Editing a minibinder against sirohydrochlorin cobaltochelatase

The target is sirohydrochlorin cobaltochelatase from Corynebacterium.

Target sequence: MNHAFIALSHGSRHPKAAGGIDKLVARTSDLTGAYGQSAHLEFDTPSLVDATLHLREHGFDRATLLPLLFTNGFHMRYDVPDVLAQAEHASGVELHPAPGLGTGGDILQQLARRLNKDIAQGDNPHVIVYAVGSSNVAANESVVRLAVRLADATGFQTSTLFATPGAGRAGYLWGTKGLQLQASAHPRIHLLPLFVTDGLLLDAANAALPEIMHTTGSYITSSVPLGSHLADVLAPRLIQIQRTLAERSARVPQYT

Starting binder sequence: MSYSEFYLSGIEESIEIIDEFLREFADSDDEDDREFYRELLELKRRVEDRYARYKREEEEERER

Co-folded model of the target and the binder:
């Protein structure tokens, strides 16, 4: 009857990030009818423990946990399981973890929609998928593969750029210097952020654009983060997860 | 300093950066490093083509 979810953000020191997460949660709640709560791994409130205690106080004994993470990096592999266990122990609320946002077909569709909206017909930029980057090679490779699939889906040429140095070859040409290198190779660029909300690393890239354009002669435009449009990803996933959980309960009777 | 000369400075810096990486990875036996080296060569080709085009346009403007 009452369905609850917690959207678990990485957390950010950026002043607009928490508000962006709250808008995403509100839109996901509107699309699903579920009670939504934000939480953050770092830098913001509430923590997952506090968000889960809040759900208990409002009469929920279980909730779906939706990690707002595009890659299976350090946070997905270590922090999310740790904080999930702490929150369940402190609250007695059963938390059902969903997969992270990932780099699958529904994320691809949202990115393709963003490009078609932001790039005028007849314009043919080289598209850079701009992501935070990870010390995990497989996480960075998932973004590289996403960029390849995006090229196939949209017809734009694509590449990746990571905001931080990372593992593997994807992390060697990073940050604003990596952006300058790509701008030196491509006279027309569109920067597509793989970010949930505004962030300091995205601000740094956007702040560098005027000097890069001036010193390379390239013209660079950028999209904003997907933001609350990610509700179009989260809502169908949440509905399906709740159906699956209801079916499991109906098939396996609980004994008191 | 001319407008064209300023643009070339960013492109010239980019060539220098690519060449540093090419030297760093030139002798690696690692398959991922060899693939990165090929990518660096293609990036350098694109940047050098930009540089050459820019030089031609600059020369045409000066002759006018």
């Amino acid at each position: 009857m009452n369905h609850a979810f917690i959207a678990l953000s990485h957390g950010s020191r950026h002043p607009k990030a928490a508000g962006g997460i709250d808008k995403l949660v509100a839109r996901t709640s509107d699309l699903t009818g579920a009670y939504g709560q934000s939480a953050h791994l770092e830098f913001d409130t509430p923590s997952l423990v506090d968000a889960t205690l809040h759900l208990r106080e409002h009469g929920f004994d279980r909730a779906t946990l939706l990690p707002l993470l595009f890659t299976n990096g350090f946070h997905m592999r270590y922090d999310v399981p740790d904080v999930l266990a702490q929150a369940e122990h402190a609250s007695g609320v059963e938390l059902h973890p969903a997969p992270g946002l990932g780099t699958g077909g529904d994320i691809l569709q949202q990115l393709a929609r963003r490009l078609n909206k932001d790039i005028a017909q007849g314009d043919n930029p080289h598209v850079i998928v701009y992501a935070v980057g990870s010390s995990n090679v497989a996480a960075n490779e998932s973004v590289v593969r996403l960029a390849v699939r995006l090229a196939d889906a949209t017809g734009f040429q694509t590449s990746t750029l990571f905001a931080t140095p990372g593992a593997g070859r994807a992390g060697y040409l990073w940050g604003t210097k990596g952006l300058q290198l790509q701008a030196s190779a491509h006279p027309r660029i569109h920067l597509l952020p793989l970010f949930v909300t505004d962030g300091l690393l995205l601000d740094a890239a956007n702040a560098a654009l005027p000097e890069i354009m001036h010193t390379t002669g390239s013209y660079i435009t950028s999209s904003v983060p997907l933001g609350s449009h990610l509700a179009d990803v989260l809502a169908p996933r949440l509905i399906q997860i709740q159906r699956t959980l209801a079916e499991r309960s109906a098939r396996v009777p609980q004994y008191t | 300093m001319s407008y064209s000369e300023f643009y070339l400075s960013g492109i010239e810096e980019s060539i220098e950066i690519i060449d540093e990486f090419l030297r760093e990875f030139a002798d690696s036996d690692d398959e991922d490093d060899r693939e990165f080296y090929r990518e660096l060569l293609e990036l350098k080709r694109r940047v050098e083509d930009r540089y050459a085009r820019y030089k031609r346009e600059e020369e045409e403007e000066r002759e006018r």

Every structure and outcome described here is a computed prediction, and none comes from measurement.

Round 1 makes the edits S14L/R50Y, and predicted binding is greatly reduced. In the starting design, S14 on the binder's first helix hydrogen bonds to target S184 and rests against L181. R50, on the second helix, hydrogen bonds to target S218 and to the backbone of A183, S184 and T216. The variant has no reliable placement on the target. Leucine's side chain cannot hydrogen bond and tyrosine lacks arginine's spread of donors, so either edit could be responsible. The starting sequence remains the best design so far.

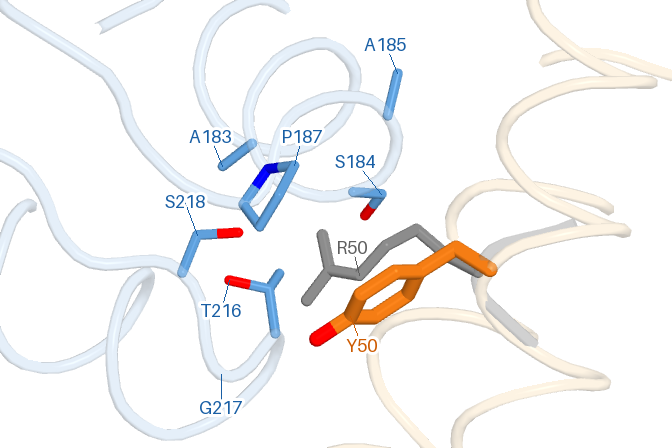
R50Y overlaid on the earlier pose near target A183, S184, T216 and S218, with the old side chain gray, the new one orange and target residues blue. Dashes in these pictures mark polar contacts in a single prediction; a bond that most other predictions lack is treated as absent in the text.

Round 2 tries Y7Q/I11N, which is predicted to diminish binding sharply. Binder Y7, in the loop before the first helix, lies against target H214, T215 and G217, while binder I11 only grazes target S184, T215 and T216. Both become polar amides, and no dependable complex emerges. Losing nonpolar surface may weaken the interface or the binder's own fold, and the pair is dropped.

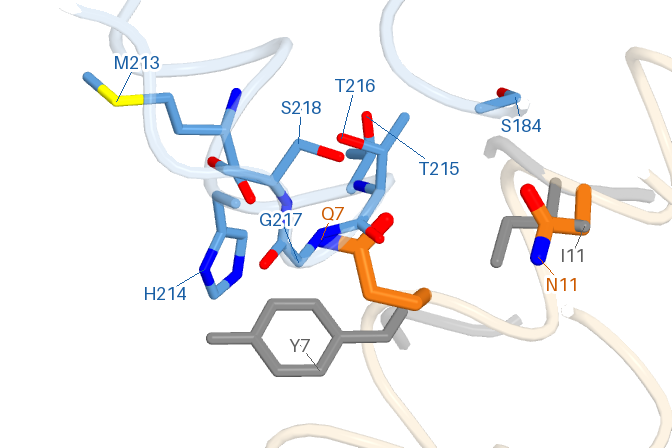
Y7Q/I11N overlaid on the earlier pose near target S184, H214, T215 and G217.

In round 3, S14P/E24D/F25L greatly reduces predicted binding and is discarded. Along the binder's first helix, S14 gives up its hydroxyl and F25 the ring that meets target Y172, while E24 has no stable contact to lose. The variant cannot be placed with confidence. Proline tends to break helices, making it a plausible cause, though its effect is not isolated.

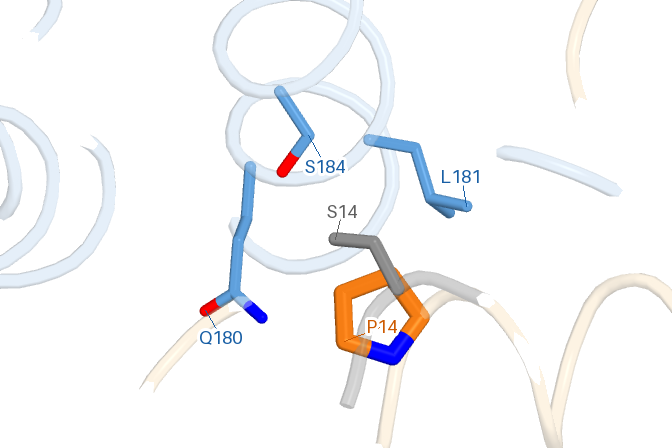
S14P overlaid on the earlier pose near target Q180, L181 and S184.

Round 4 introduces Y7N/F21L/R46G, and predicted binding is essentially unchanged. Binder N7 trades the tyrosine's packing for hydrogen bonds with target H214, including a link between the backbones. Binder L21 still reaches target Y172 but not L173, and G46 gives up the arginine's contact with target A185 and H186. Either these large side chains are dispensable, or gains and losses cancel. The edits are not carried forward.

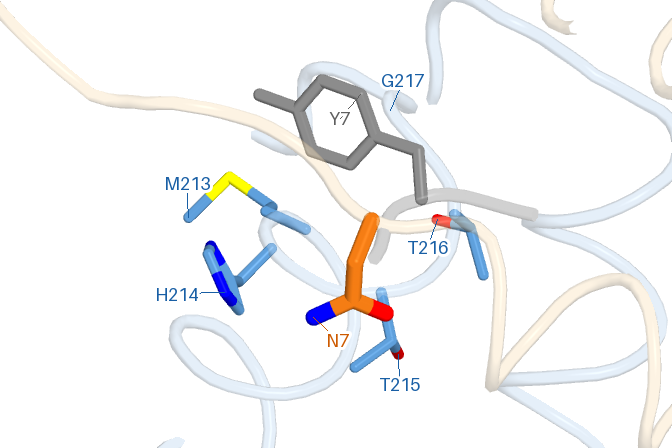
Y7N beside target H214, T215 and G217.

With I11K/E39A/R50G in round 5, predicted binding is severely reduced. The edits put a charge near target S184, remove the acid that pairs with target R169, and delete the arginine side chain that bonds to the target backbone. Glycine may also loosen the second helix. With no trustworthy pose these explanations cannot be separated, and the starting design stays.

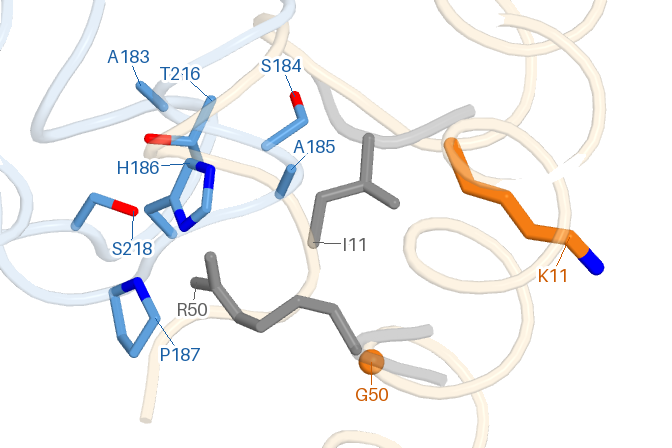
I11K/R50G overlaid on the earlier pose near target A183, S184, A185 and T216.

Round 6, G10H/D33E/R46F, is predicted to diminish binding greatly and is set aside. Binder G10 comes close enough to target T215 for their backbones to hydrogen bond, an approach that a histidine side chain could obstruct. Binder D33 makes no lasting contact, and R46 lies against target A185 and H186. Crowding at position 10 is a reasonable inference, but there is no credible pose to confirm it.

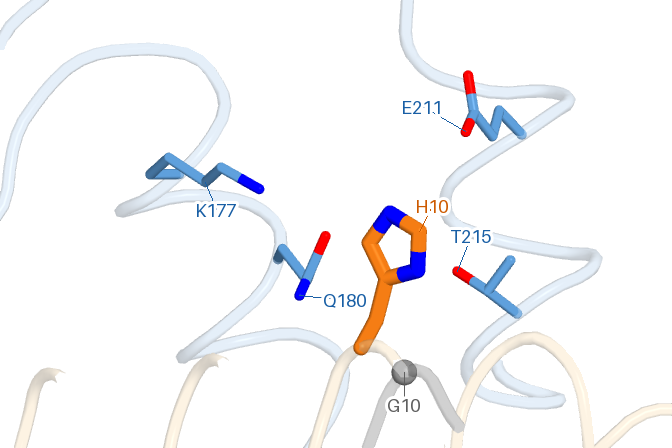
G10H overlaid on the earlier pose near target K177, Q180, E211 and T215.

Round 7 brings S9Y/F25W/L43I, and predicted binding is much reduced. Before the edits, binder S9 brushes target T215, F25 rests on target Y172, and L43 lightly meets target L173, L181 and A185. The larger rings may be hard to accommodate, but the variant has no settled placement and the old contacts do not identify a cause. None of the edits is kept.

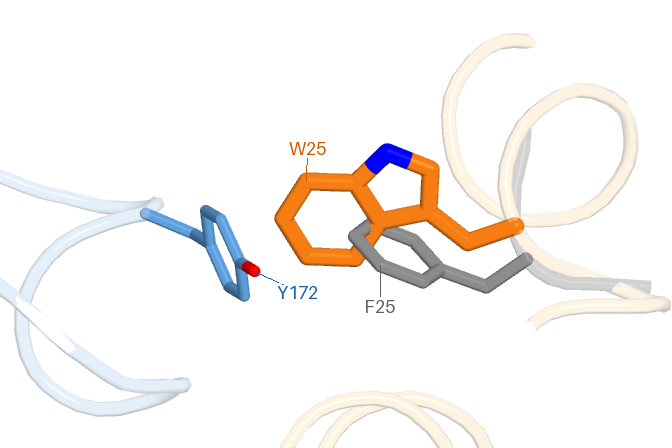
F25W overlaid on the earlier pose near target Y172.

In round 8, I18V/L43I leaves predicted binding about the same. Binder V18 still touches target L181, and I43 now does too, while binder I17 loses that contact and E13 loses its salt bridge to target K177. This nonpolar patch seems to accept modest reshaping. Since L43I is tolerated here, the aromatic edits become likelier causes of the loss in round 7. The starting design is retained.

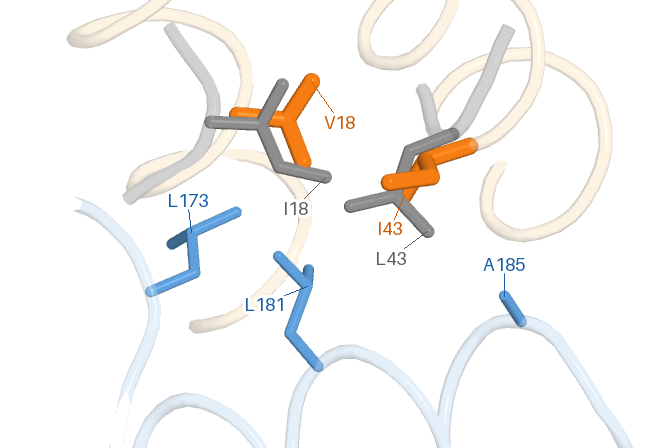
I18V/L43I beside target L173, L181 and A185.

Round 9 tests E39Y/V47D, which greatly reduces predicted binding and is rejected. On the binder's second helix, E39 forms a salt bridge with target R169, and V47 sits against target S184 and A185. No reliable complex is found after the edits. Burying an aspartate without a positive partner is usually costly, so D47 is a likely problem, although the tyrosine may contribute.

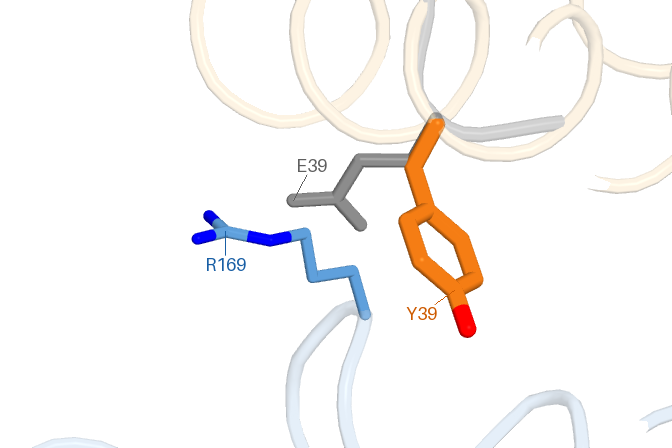
E39Y overlaid on the earlier pose near target R169.

The edits of round 10, E13T/V47L/R50L, are predicted to diminish binding steeply. Binder E13 pairs with target K177 and hydrogen bonds to Q180, and threonine has neither its charge nor its reach. The leucines add bulk at position 47 and remove the side-chain donors at position 50. Any of these could explain why the variant finds no clear pose, and it is dropped.

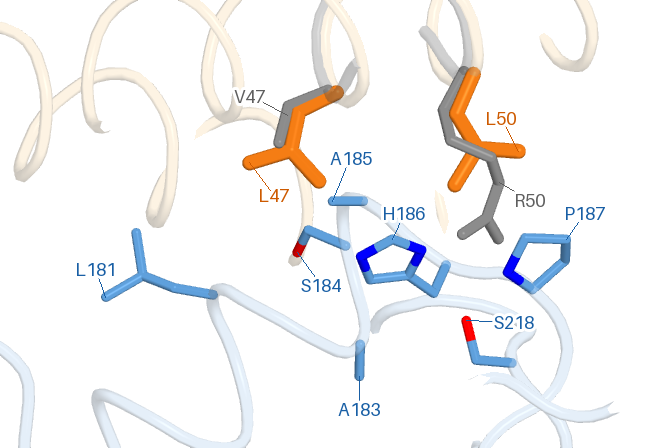
V47L/R50L overlaid on the earlier pose near target L181, A183, S184 and A185.

Round 11 makes F36V/R50A, and predicted binding is again greatly reduced. The ring of binder F36, on the second helix, spans target R169, Y172 and L173, while R50 holds a separate patch around target S184. Shortening both side chains probably weakens both attachments. The placement becomes uncertain, and the edits are discarded.

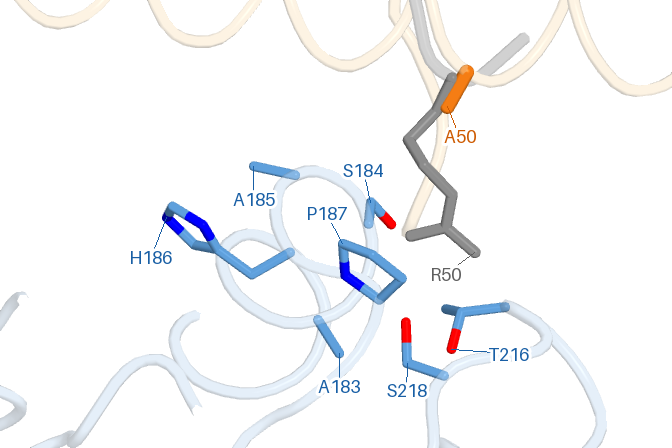
R50A overlaid on the earlier pose near target A183, S184, P187 and T216.

In round 12, G10T/R50S strongly reduces predicted binding. Threonine adds a branched side chain where the binder backbone approaches target T215, and serine is too short to reproduce the arginine's bonds to target A183, S184 and T216. There is no dependable pose, as with every replacement of R50 so far. The starting sequence is still the best design so far.

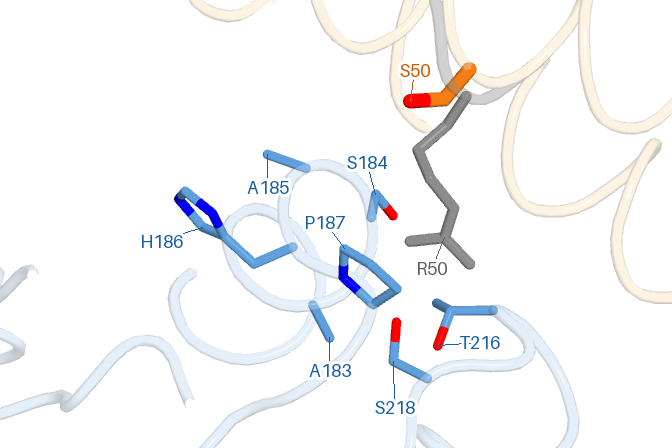
R50S overlaid on the earlier pose near target A183, S184, T216 and S218.

Round 13 introduces Y7N/I18L/F25V, and predicted binding is improved. As in round 4, binder N7 hydrogen bonds with target H214, including backbone to backbone. Binder L18 maintains the contact with target L181, while V25 no longer holds steadily to target Y172. Elsewhere, binder I11 settles against target S184, L43 meets target A185, and F6 shifts from target T215 to G217.

The smaller asparagine may let the loop seat more closely. However, Y7N brings no net gain with its partners in round 4, so the credit belongs to the combination. This variant becomes the best design so far, and all three edits are carried forward.

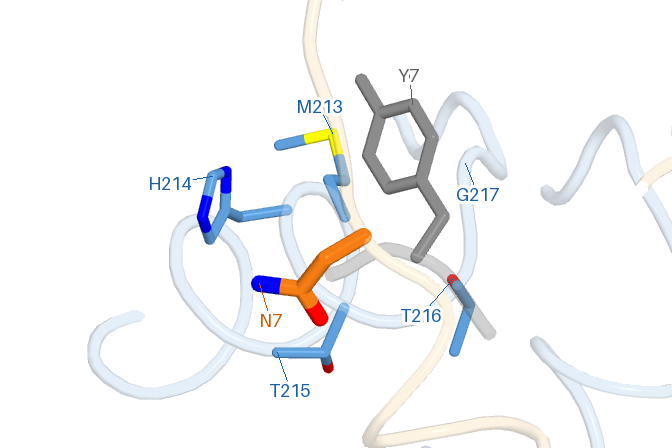
Y7N beside target M213, H214, T215 and G217.

Round 14 adds E39F/V47A, which is predicted to boost binding greatly. In the design from round 13, binder E39 no longer has a stable partner, so replacing it sacrifices no steady salt bridge. F39 lays its ring against target S159 and L173, and binder A47 keeps contact with target S184 while releasing A185. Binder S14 also gains hydrogen bonds to target Q180, and F21 reaches target L181, although R50 loses its bond to target S218.

One reading is that the ring extends the nonpolar interface while alanine lets the helices settle closer. Round 9 also puts a ring at position 39, but with aspartate at 47, which suggests that the charge is the trouble there, though the rings and parent designs differ too. Neither edit is tested alone, and both enter the new best design so far.

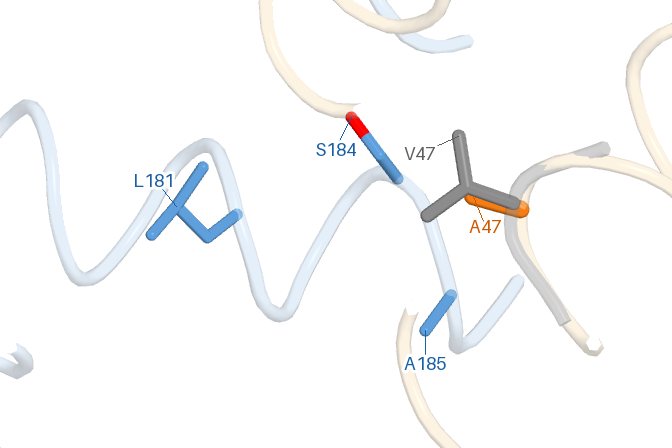
V47A beside target L181, S184 and A185.

With F6V/I17T/D32G in round 15, predicted binding is effectively unchanged. Binder V6 retains contact with target G217 but loses H214, and T17 touches target K177 as well as L181. Binder position 32 has no persistent contact in either form. These positions appear tolerant of smaller residues, but the edits are not adopted.

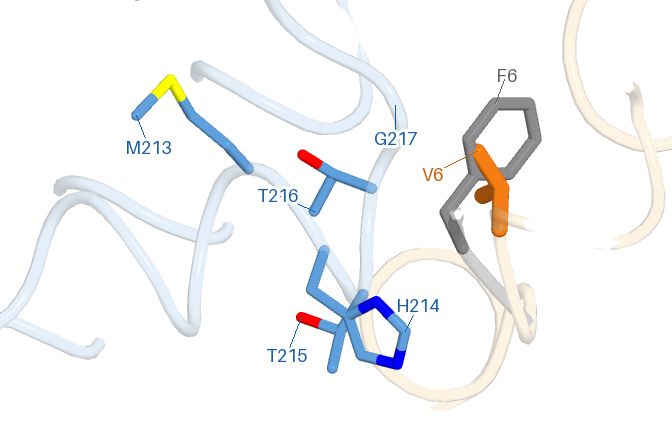
F6V beside target H214, T215 and G217.

Round 16 tries L18W/E35W, and predicted binding is sharply reduced. Binder W18 touches target S184 in addition to L181, whereas W35 loses the glutamate's slight contact with target R169. Meanwhile binder S14 loses its hydrogen bonds to target Q180, and F21 leaves target L181, undoing gains from round 14. The bulky ring at position 18 may wedge the surfaces apart. A new salt bridge from binder D33 to target R169 does not compensate, and the variant is rejected.

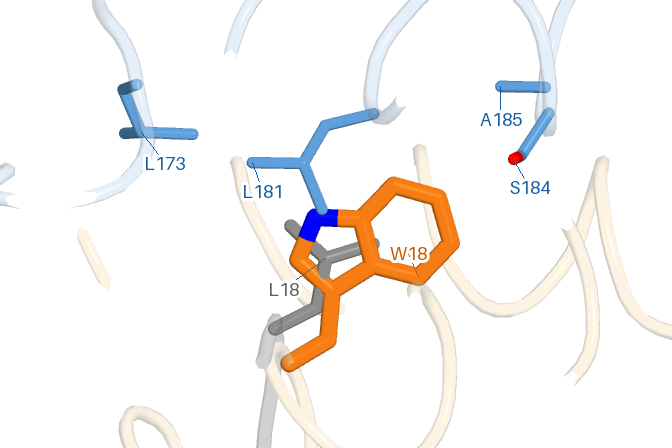
L18W beside target L173, L181, S184 and A185.

In round 17, E13H/S14F/R50Q is predicted to diminish binding severely. The edits replace the binder's main polar contacts together: E13 with target K177 and Q180, S14 with target Q180 and S184, and R50 with the target backbone. Glutamine can donate hydrogen bonds but is shorter than arginine and uncharged, and phenylalanine probably overfills the serine's space. No convincing pose results, and the design from round 14 stays.

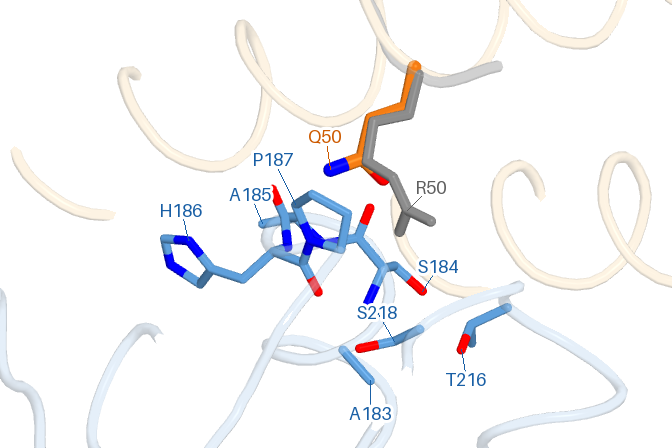
R50Q overlaid on the earlier pose near target A183, S184, P187 and T216.

Round 18 makes R46G/R50I, which greatly reduces predicted binding and is not kept. Glycine removes the side chain lying on target A185 and H186, and isoleucine cannot supply the hydrogen bonds of binder R50. The variant has no reliable placement. Because R46G is tolerated in round 4, albeit with other partners, the loss of R50 is the likelier cause.

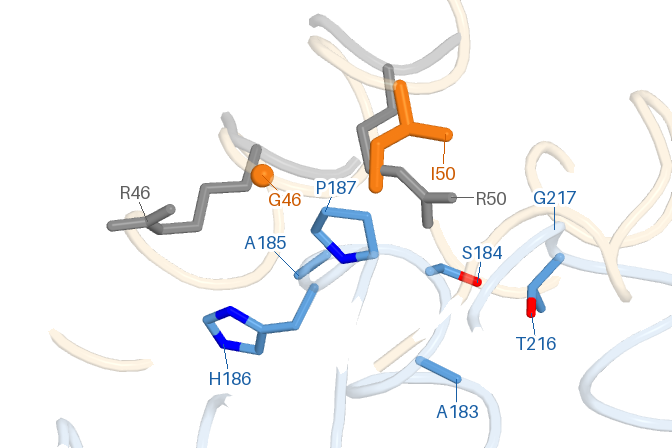
R46G/R50I overlaid on the earlier pose near target A183, S184, A185, H186 and T216.

The best design overall is the one from round 14, which carries Y7N/I18L/F25V/E39F/V47A. Its predicted binding is greatly improved over the start, and its interface is modelled with confidence. In this model binder V25 does touch target Y172, and binder E24 hydrogen bonds to the same tyrosine.

Final binder sequence: MSYSEFNLSGIEESIEILDEFLREVADSDDEDDREFYRFLLELKRRAEDRYARYKREEEEERER

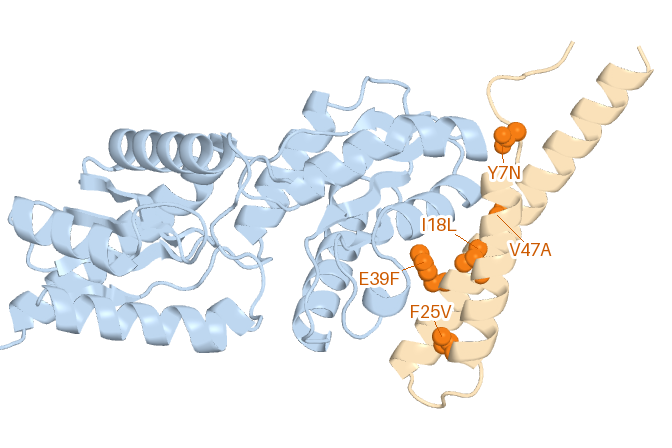
The whole final complex, with the target pale blue, the binder pale orange and the side chains that differ from the start as orange spheres.

Against this target, the predictions favor a precise polar anchor beside a more adaptable nonpolar patch. The anchor includes arginine at binder position 50, bonded to the backbone of target A183, S184 and T216. Every variant that replaces it fares far worse, though each carries other edits too. The same holds for binder G10 next to target T215, E13 facing target K177 and Q180, and S14 between target Q180 and S184. In the binder's loop, asparagine at position 7 is compatible with a backbone link to target H214.

For the nonpolar patch, the predictions favor phenylalanines at binder positions 21, 36 and 39 around target Y172 and L173, medium aliphatic side chains at 17, 18 and 43 near target L181 and A185, and alanine at 47 against target S184. Binder positions 6, 17, 21 and 46 appear to allow some variation. The predictions argue against replacing R50, adding a side chain at position 10, or placing proline or bulk at 14, a polar residue at 11, tryptophan at 18 or a negative charge at 47.